The target is an Xre family transcriptional regulator from Oryzihumus.

Target sequence: MASDFARVLGARLRSVRTQQGLSLQAVQDRSEGRFKAVVVGSWERGDRAVTVERLAELARFYGVALAALLPDGGGVPGAAPDTAYGLDLRALARLQGEPTQALERYAATLRSQRGEDSPELPLTEEDLRALASIHQVDTARMLQMLRGWGVLVDTPASRVSS

Starting minibinder sequence: SESDEERIRRLKRRLSRLAAQIVEFVERYGDDDDDDEEVQEKFLQLLRAYHETSVELRRVRRRLQ

In silico complex, binder last:
């Protein structure tokens, strides 16, 4: 129960870090060891919940309003909202053939732009619309195609406690 | 009987209030010792309420899609 929520908050922390193009090691280096890469990684995975003091320190370190570290960006202008879906990049890499080539190119571009090396690549609504346009379908059909290829995953932010 | 548009406005107001409460909470307790379990528990309660409200807002907005 606490771990579900810790995972949601952790996914948000990871999103903010990766949007700034920072690796976990870069966070450790630039904070001069104030934040250890292993510890930040454990918060991002939800292995433990970040404390109130450490969240405040992270907001100052990332240079963002504290509310931007809240789920879905806290309503902060310019903060990226959380996403419901992501691409399983390991599964995508195992696919072969023409139907997935456009998806592979699109995913590679996003990874490069975001500095992302996670096996899961979050998809915004704009990404889904772009992919749907590329494949000449609507977004509902695009999700069905992604699911049929076995590359669609739900993100932690799309889950509710129950 | 609340319309989806009215529900969205209500949920947005609730999110704004919860965000303000969380920010104020962190400003008040963010420089304190992390050992206070009561402070940490209250903090997690506020964050959970925010998250649950955010999920409900997304659910309602999808119906108007």
């Amino acid at each position: 129960m606490a771990s579900d929520f810790a995972r949601v908050l952790g996914a948000r922390l990871r999103s903010v870090r990766t949007q700034q193009g920072l690796s976990l090691q870069a966070v450790q280096d630039r904070s001069e060891g104030r934040f250890k890469a292993v510890v930040v990684g454990s918060w991002e995975r939800g292995d433990r919940a970040v404390t109130v003091e450490r969240l405040a320190e992270l907001a100052r370190f990332y240079g963002v309003a504290l509310a931007a570290l809240l789920p879905d960006g806290g309503g902060v202008p310019g903060a990226a909202p959380d996403t419901a879906y992501g691409l399983d990049l390991r599964a995508l890499a195992r696919l072969q053939g023409e139907p997935t080539q456009a998806l592979e190119r699109y995913a590679a571009t996003l990874r490069s732009q975001r500095g992302e090396d996670s096996p899961e690549l979050p998809l915004t609504e704009e990404d889904l619309r772009a992919l749907a346009s590329i494949h000449q379908v609507d977004t509902a059909r695009m999700l069905q195609m992604l699911r049929g290829w076995g590359v669609l995953v739900d993100t932690p932010a799309s889950r509710v406690s129950s | 009987s609340e319309s989806d548009e009215e529900r969205i406005r209500r949920l947005k107001r609730r999110l704004s209030r919860l965000a303000a409460q969380i920010v104020e909470f962190v400003e008040r307790y963010g420089d304190d010792d992390d050992d206070d379990e009561e402070v940490q528990e209250k903090f997690l309660q506020l964050l959970r309420a925010y998250h649950e409200t955010s999920v409900e807002l997304r659910r309602v907005r999808r119906r108007l899609q």

All structures and binding effects here are computed rather than measured, so they may be mistaken.

Q: Binder Arg58 forms a salt bridge with target Asp72 and hydrogen-bonds to the backbone of target Ala157. If arginine 58 to glutamate were the only replacement, would predicted binding remain the same?

A: No, it would decrease, so the starting design remains the current lead. The variant cannot be placed reliably on the target, but glutamate probably repels the aspartate that arginine attracts.

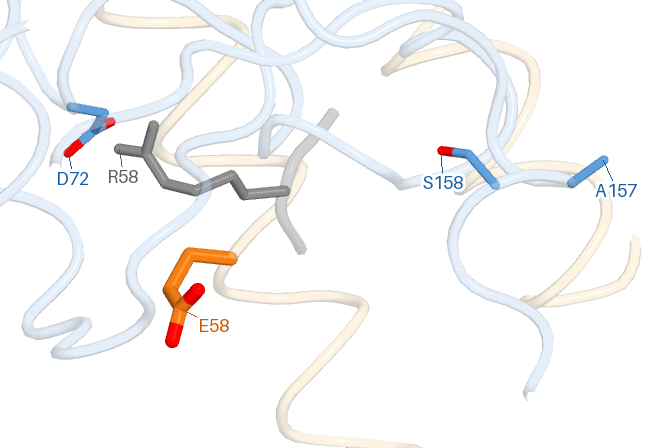
Arginine 58 to glutamate near target Asp72, Ala157 and Ser158, with the old side chain gray, the new one orange and target residues blue. Throughout, dashed lines are the polar contacts of just the one model drawn; the text goes by what most predictions agree on, which may be fewer bonds.

Q: Binder Leu47 rests on target Phe5, Ser54 grazes target Asp72, and Arg7 has no steady contact. What do leucine 47 to phenylalanine, serine 54 to arginine and arginine 7 to lysine together do to predicted affinity?

A: They raise it greatly, and all three are kept. Phe47 reaches target Phe5, Val8, Leu9, Leu70 and Pro71. Arg54 meets the target through a salt bridge with Asp72, packing against Pro71 and a hydrogen bond to the Ala157 backbone. Lys7 makes no lasting contact. Fuller hydrophobic packing and charge pairing may both contribute.

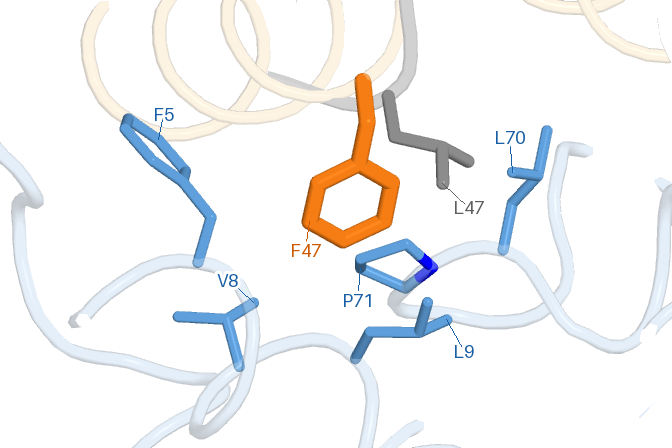
Leucine 47 to phenylalanine, with target Phe5, Val8, Leu9, Leu70 and Pro71.

Q: Asp34, in the binder's loop, hydrogen-bonds to target Thr51 and lies against target Glu53. Is aspartate 34 to asparagine harmful or helpful?

A: Neither, by prediction, and the current lead stays. Asn34 only brushes Glu53. Relief from charge repulsion may offset the lost hydrogen bond.

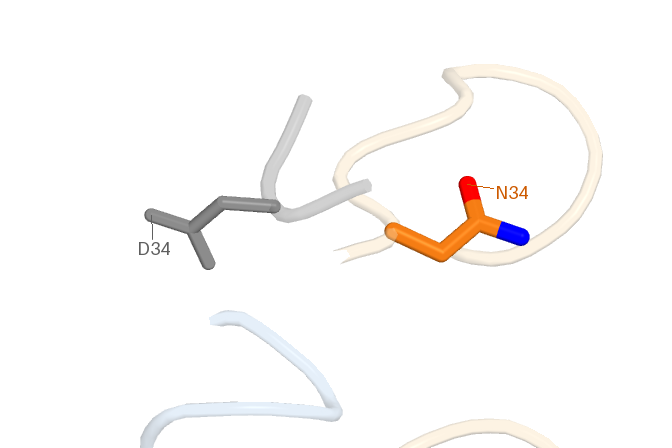
Aspartate 34 to asparagine, with the old binder overlaid on the new pose.

Q: Gln40, on the binder's second helix, hydrogen-bonds to the target backbone at Val50 and Val52. Does glutamine 40 to leucine reduce predicted binding?

A: Yes, so glutamine stays. Leu40 just grazes Val50, and its nonpolar side chain cannot make those bonds, which likely explains the loss.

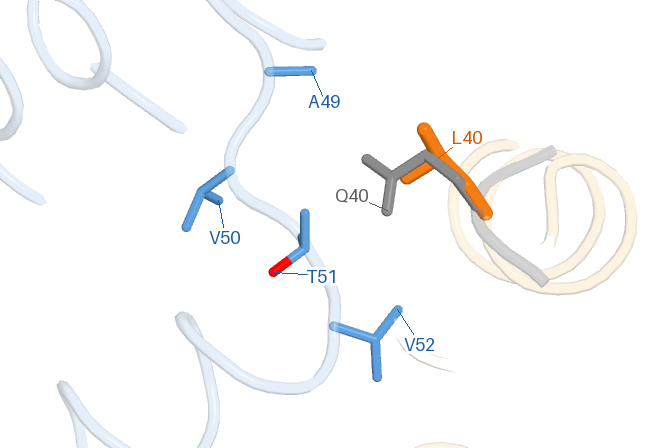
Glutamine 40 to leucine, with target Ala49, Val50, Thr51 and Val52.

Q: Binder Val23 touches target Leu66 and Ala67, while Tyr50 covers target Leu70 and Pro71 and bonds to the latter's backbone. With valine 23 to leucine and tyrosine 50 to valine, would modelled binding remain the same?

A: No, it would fall sharply, and both are dropped. No dependable pose emerges. Valine lacks tyrosine's reach and hydroxyl, though crowding by Leu23 could also matter.

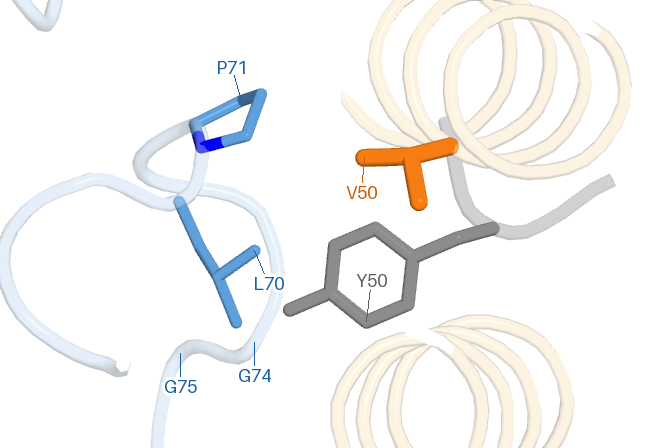
Tyrosine 50 to valine, with target Leu70, Pro71, Gly74 and Gly75.

Q: Binder Ile22 contacts target Leu70, Phe25 brushes target Val52, and Phe47 fills the patch around target Leu9. What do isoleucine 22 to arginine, phenylalanine 25 to tyrosine and phenylalanine 47 to arginine do to computed affinity?

A: They reduce it severely, and none is kept. The variant's placement is uncertain, but burying two charges against hydrophobic surface is a plausible cause.

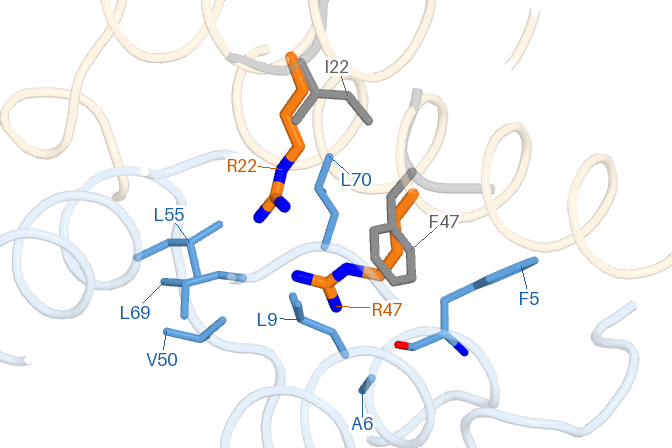
Phenylalanine 47 and isoleucine 22 to arginine, overlaid on the earlier pose with target Phe5, Ala6, Leu9, Val50, Leu55, Leu69 and Leu70.

Q: Binder Val26 nestles among target Val52, Ala56 and Leu66, while His51 touches target Val8 and bonds to the target's Arg159 backbone. Is valine 26 to glycine with histidine 51 to valine harmful or helpful?

A: Very harmful, by prediction, so the current lead stands. There is no trustworthy pose. Glycine probably leaves a cavity, and valine cannot supply histidine's hydrogen bond, but their effects cannot be separated.

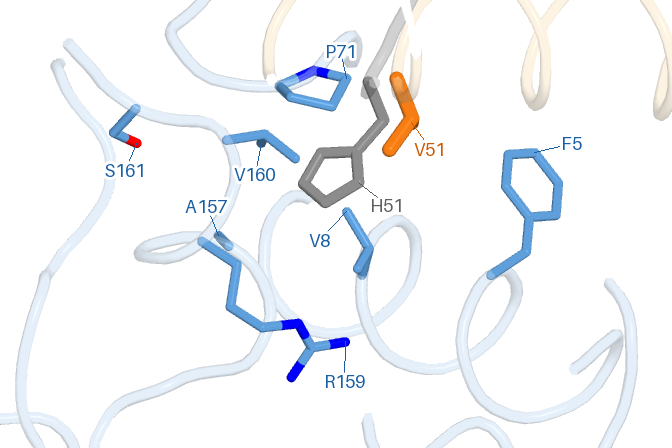
Histidine 51 to valine, with target Phe5, Val8, Pro71, Ala157, Arg159, Val160 and Ser161.

Q: Binder Phe43 presses against target Leu9, Val52 and Leu55. Does phenylalanine 43 to isoleucine reduce expected binding?

A: Yes, and phenylalanine is retained. Ile43 reaches only Val52, while binder Gln40 loses its backbone bonds and Phe47 loses target Val8. The ring seems to fill this space and steady its neighbors.

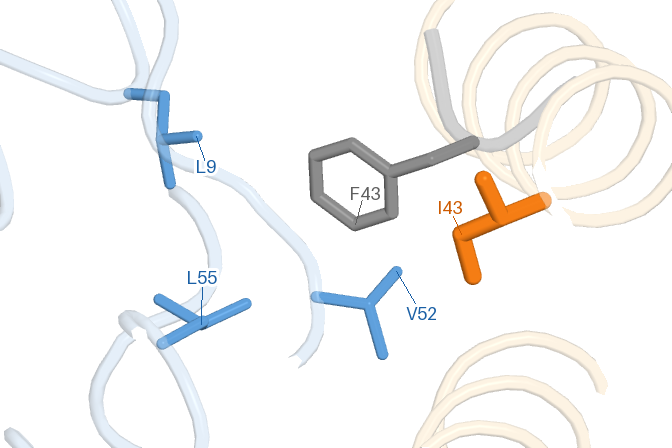
Phenylalanine 43 to isoleucine, with target Leu9, Val52 and Leu55.

Q: Binder Asp34 still contacts target Thr51 and Glu53. If aspartate 34 to glutamine were the only difference, would predicted binding remain the same?

A: Yes, roughly, and the current lead is unchanged. Gln34 has no stable contact. With both amides tolerated, this loop position appears to contribute little overall.

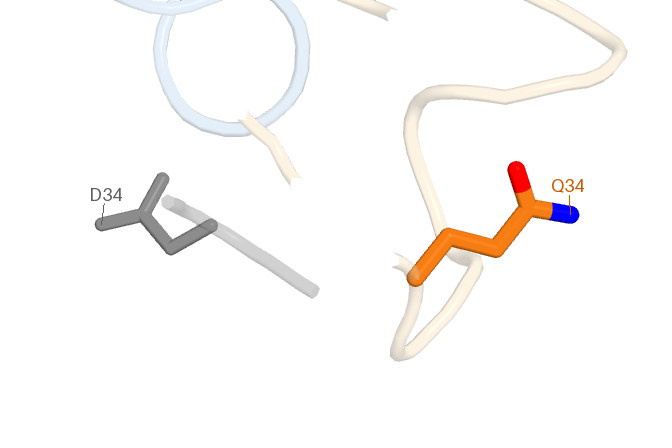
Aspartate 34 to glutamine, with the old binder overlaid on the new pose.

Q: Ala19, on the binder's first helix, lightly touches target Leu70 and Gly74. Please excuse the basic question, but what does alanine 19 to glycine do to predicted affinity?

A: It reduces it, so alanine stays. Those light contacts persist, but binder Phe47, Arg54 and Val55 lose target Leu70, Ala157 and Val160 respectively, although Tyr50 gains target Gly74. Glycine may loosen the helix and shift the fit.

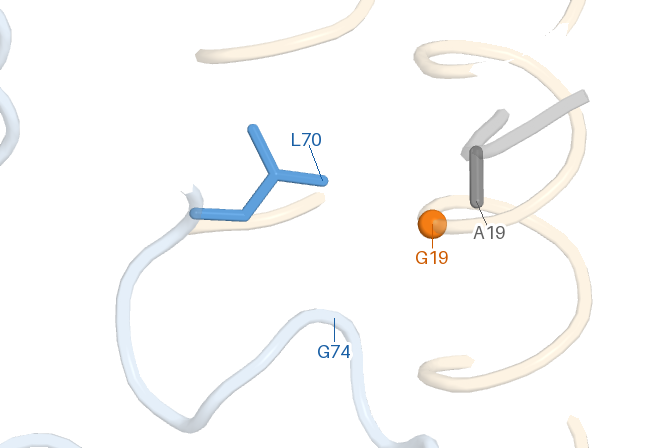
Alanine 19 to glycine, with target Leu70 and Gly74.

Q: Binder Phe25 only skims target Val52. Is phenylalanine 25 to histidine harmful or helpful?

A: Helpful, by prediction, and this variant becomes the current lead. His25 likewise skims Val52, while binder Asp31 gains a salt bridge with target Arg60. That bridge also appears with Asn34 without benefit, so the contacts leave the gain unexplained.

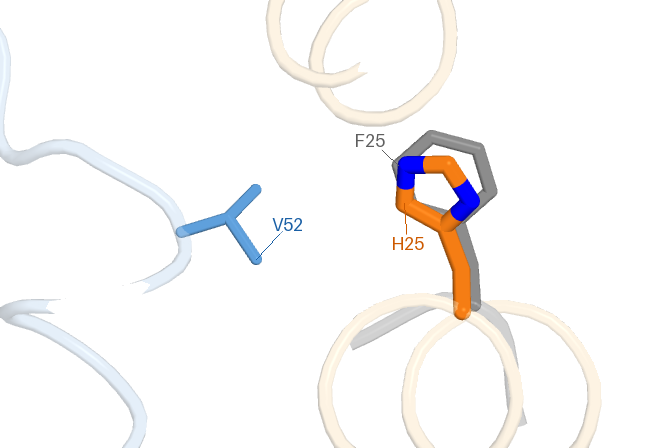
Phenylalanine 25 to histidine, with target Val52.

Q: Binder Ile22 sits on target Leu70, and Val26 on target Val52, Ala56 and Leu66. Do isoleucine 22 to leucine and valine 26 to lysine reduce modelled binding?

A: Yes, drastically, and neither is kept. No reliable pose results. Lysine's charge probably suits this nonpolar site poorly, though leucine's different shape may contribute.

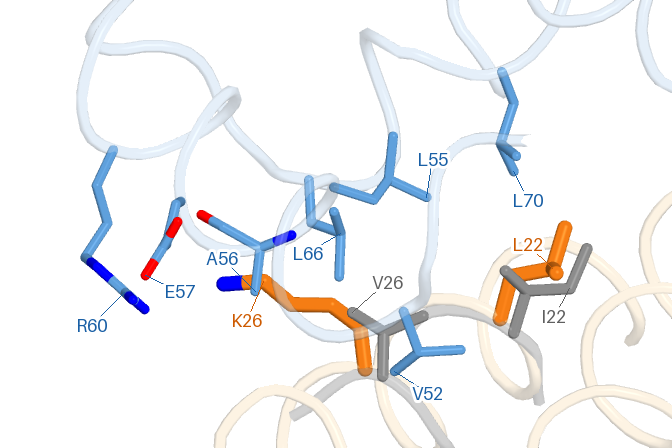
Valine 26 to lysine and isoleucine 22 to leucine, overlaid on the earlier pose with target Val52, Leu55, Ala56, Glu57, Arg60, Leu66 and Leu70.

Q: Binder Arg59 scarcely reaches target Val160. With arginine 59 to alanine alone, would computed binding remain the same?

A: Yes, about the same, and the current lead stays. Ala59 makes no consistent contact, suggesting that this position is peripheral.

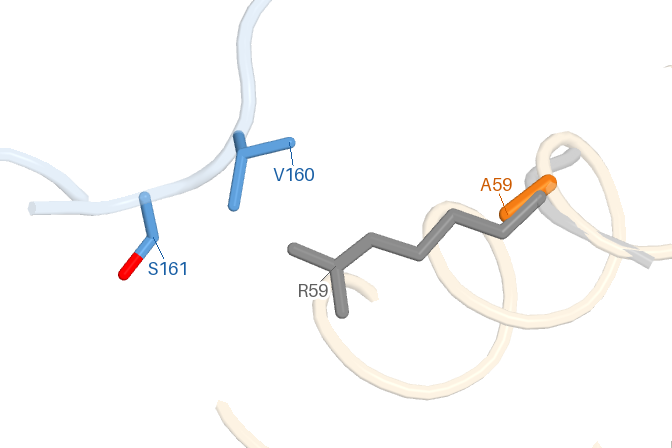
Arginine 59 to alanine, with target Val160 and Ser161.

Q: Gly30, in the binder's loop, grazes target Val52, Glu53 and Ala56. What does glycine 30 to alanine do to predicted affinity?

A: It raises it, and the replacement carries forward. Ala30 only brushes Glu53 and Ala56, and binder Asp31 loses its salt bridge. The contacts offer no explanation, but alanine may stiffen the loop.

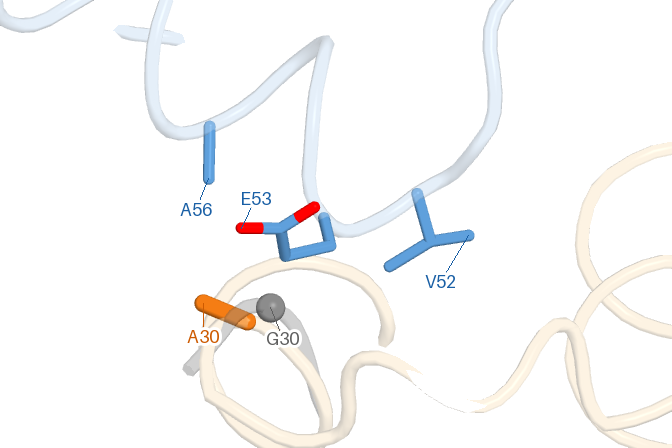
Glycine 30 to alanine, with target Val52, Glu53 and Ala56.

Q: Binder Leu15 and Leu44 have no steady target contacts. Is leucine 15 to arginine with leucine 44 to tryptophan harmful or helpful?

A: Helpful, as computed, and both join the current lead. Arg15 forms a salt bridge with target Asp72, and Trp44 spreads over target Phe5, Ala6, Leu9 and Ala49. Both larger side chains seem to reach surface that leucine misses, and either could account for the gain.

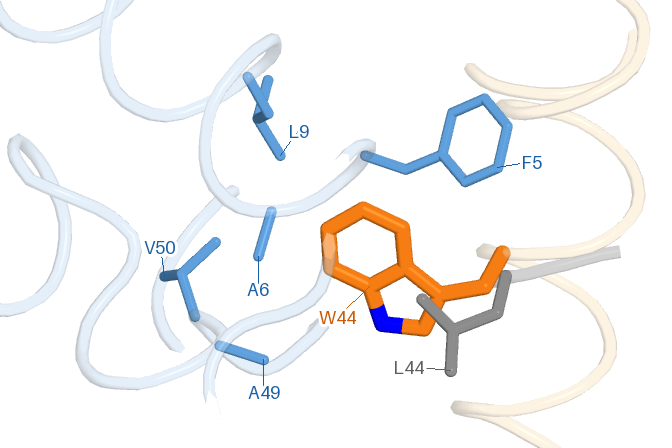
Leucine 44 to tryptophan, with target Phe5, Ala6, Leu9, Ala49 and Val50.

Q: Binder Glu27 grazes target Leu66, Gln40 hydrogen-bonds to target Val52 and Glu53, and Tyr50 to target Pro71 and Gly74. Do glutamate 27 to aspartate, glutamine 40 to leucine and tyrosine 50 to methionine reduce predicted binding?

A: Yes, and all are dropped. Asp27 still grazes Leu66, Leu40 touches target Thr51, and Met50 covers target Leu70 and Pro71. The hydrogen bonds vanish, as does binder Arg15's salt bridge. Lost polar contacts are a likely cause, consistent with the earlier Leu40 variant.

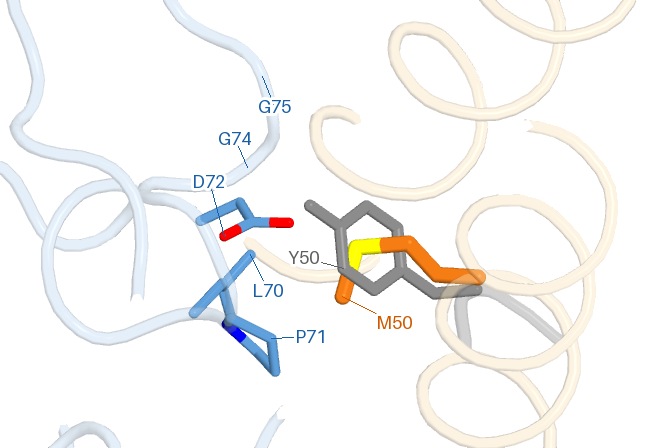
Tyrosine 50 to methionine, with target Leu70, Pro71, Asp72, Gly74 and Gly75.

Q: Binder Arg15 pairs with target Asp72, Ala30 skims target Glu53, Ala56 and Arg60, and Asp32 brushes target Glu53. With arginine 15 to phenylalanine, alanine 30 to glutamine and aspartate 32 to lysine, would expected binding remain the same?

A: Yes, approximately, so none is adopted. Phe15 lies on target Gly74, Gln30 touches Ala56 and hydrogen-bonds to Arg60, and Lys32 brushes Glu53. The new contacts may balance the lost salt bridge.

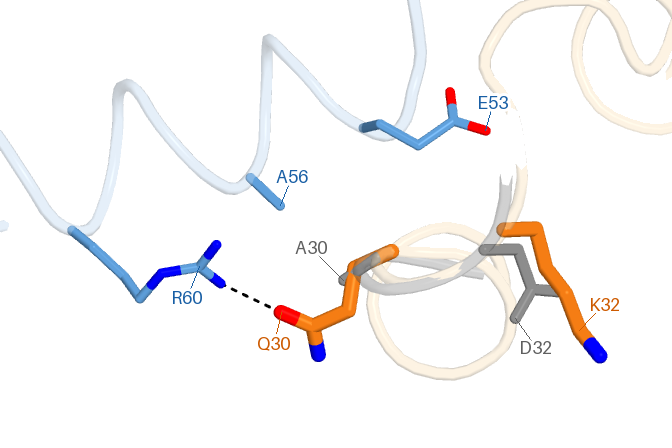
Alanine 30 to glutamine and aspartate 32 to lysine, with target Glu53, Ala56 and Arg60.

The best design carries Lys7, Arg15, His25, Ala30, Trp44, Phe47 and Arg54. Its interface is modelled with confidence, and it is predicted to bind far better than the start.

Final sequence: SESDEEKIRRLKRRRSRLAAQIVEHVERYADDDDDDEEVQEKFWQLFRAYHETRVELRRVRRRLQ

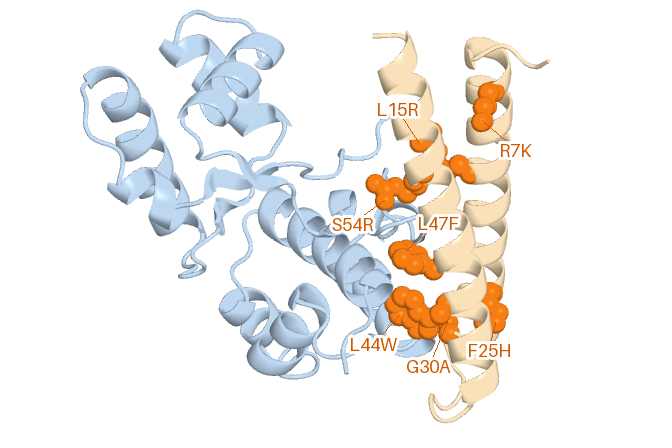
The final complex, with the target pale blue, the binder pale orange and side chains that differ from the start as orange spheres.

The predictions favor aromatic side chains at binder positions 43, 44 and 47, covering target Phe5, Leu9, Val52 and Leu70, though only position 43 is tested alone. Beside them, nonpolar Ile22, Val23 and Val26 on the binder's first helix appear to suit the surface around target Leu66 and Leu70. Around this core, the favored designs hydrogen-bond to the target backbone through Gln40 and Tyr50 and offer positive charge near target Asp72, with arginine at 54, 58 and, less clearly, 15. Histidine at 25 and alanine at 30 are preferred for uncertain reasons, while positions 34 and 59 tolerate the replacements tried. The predictions argue against charges in the hydrophobic core, glycine in the first helix, an acid at 58, a smaller side chain at 43, and nonpolar replacements that remove the hydrogen bonds at 40 and 50.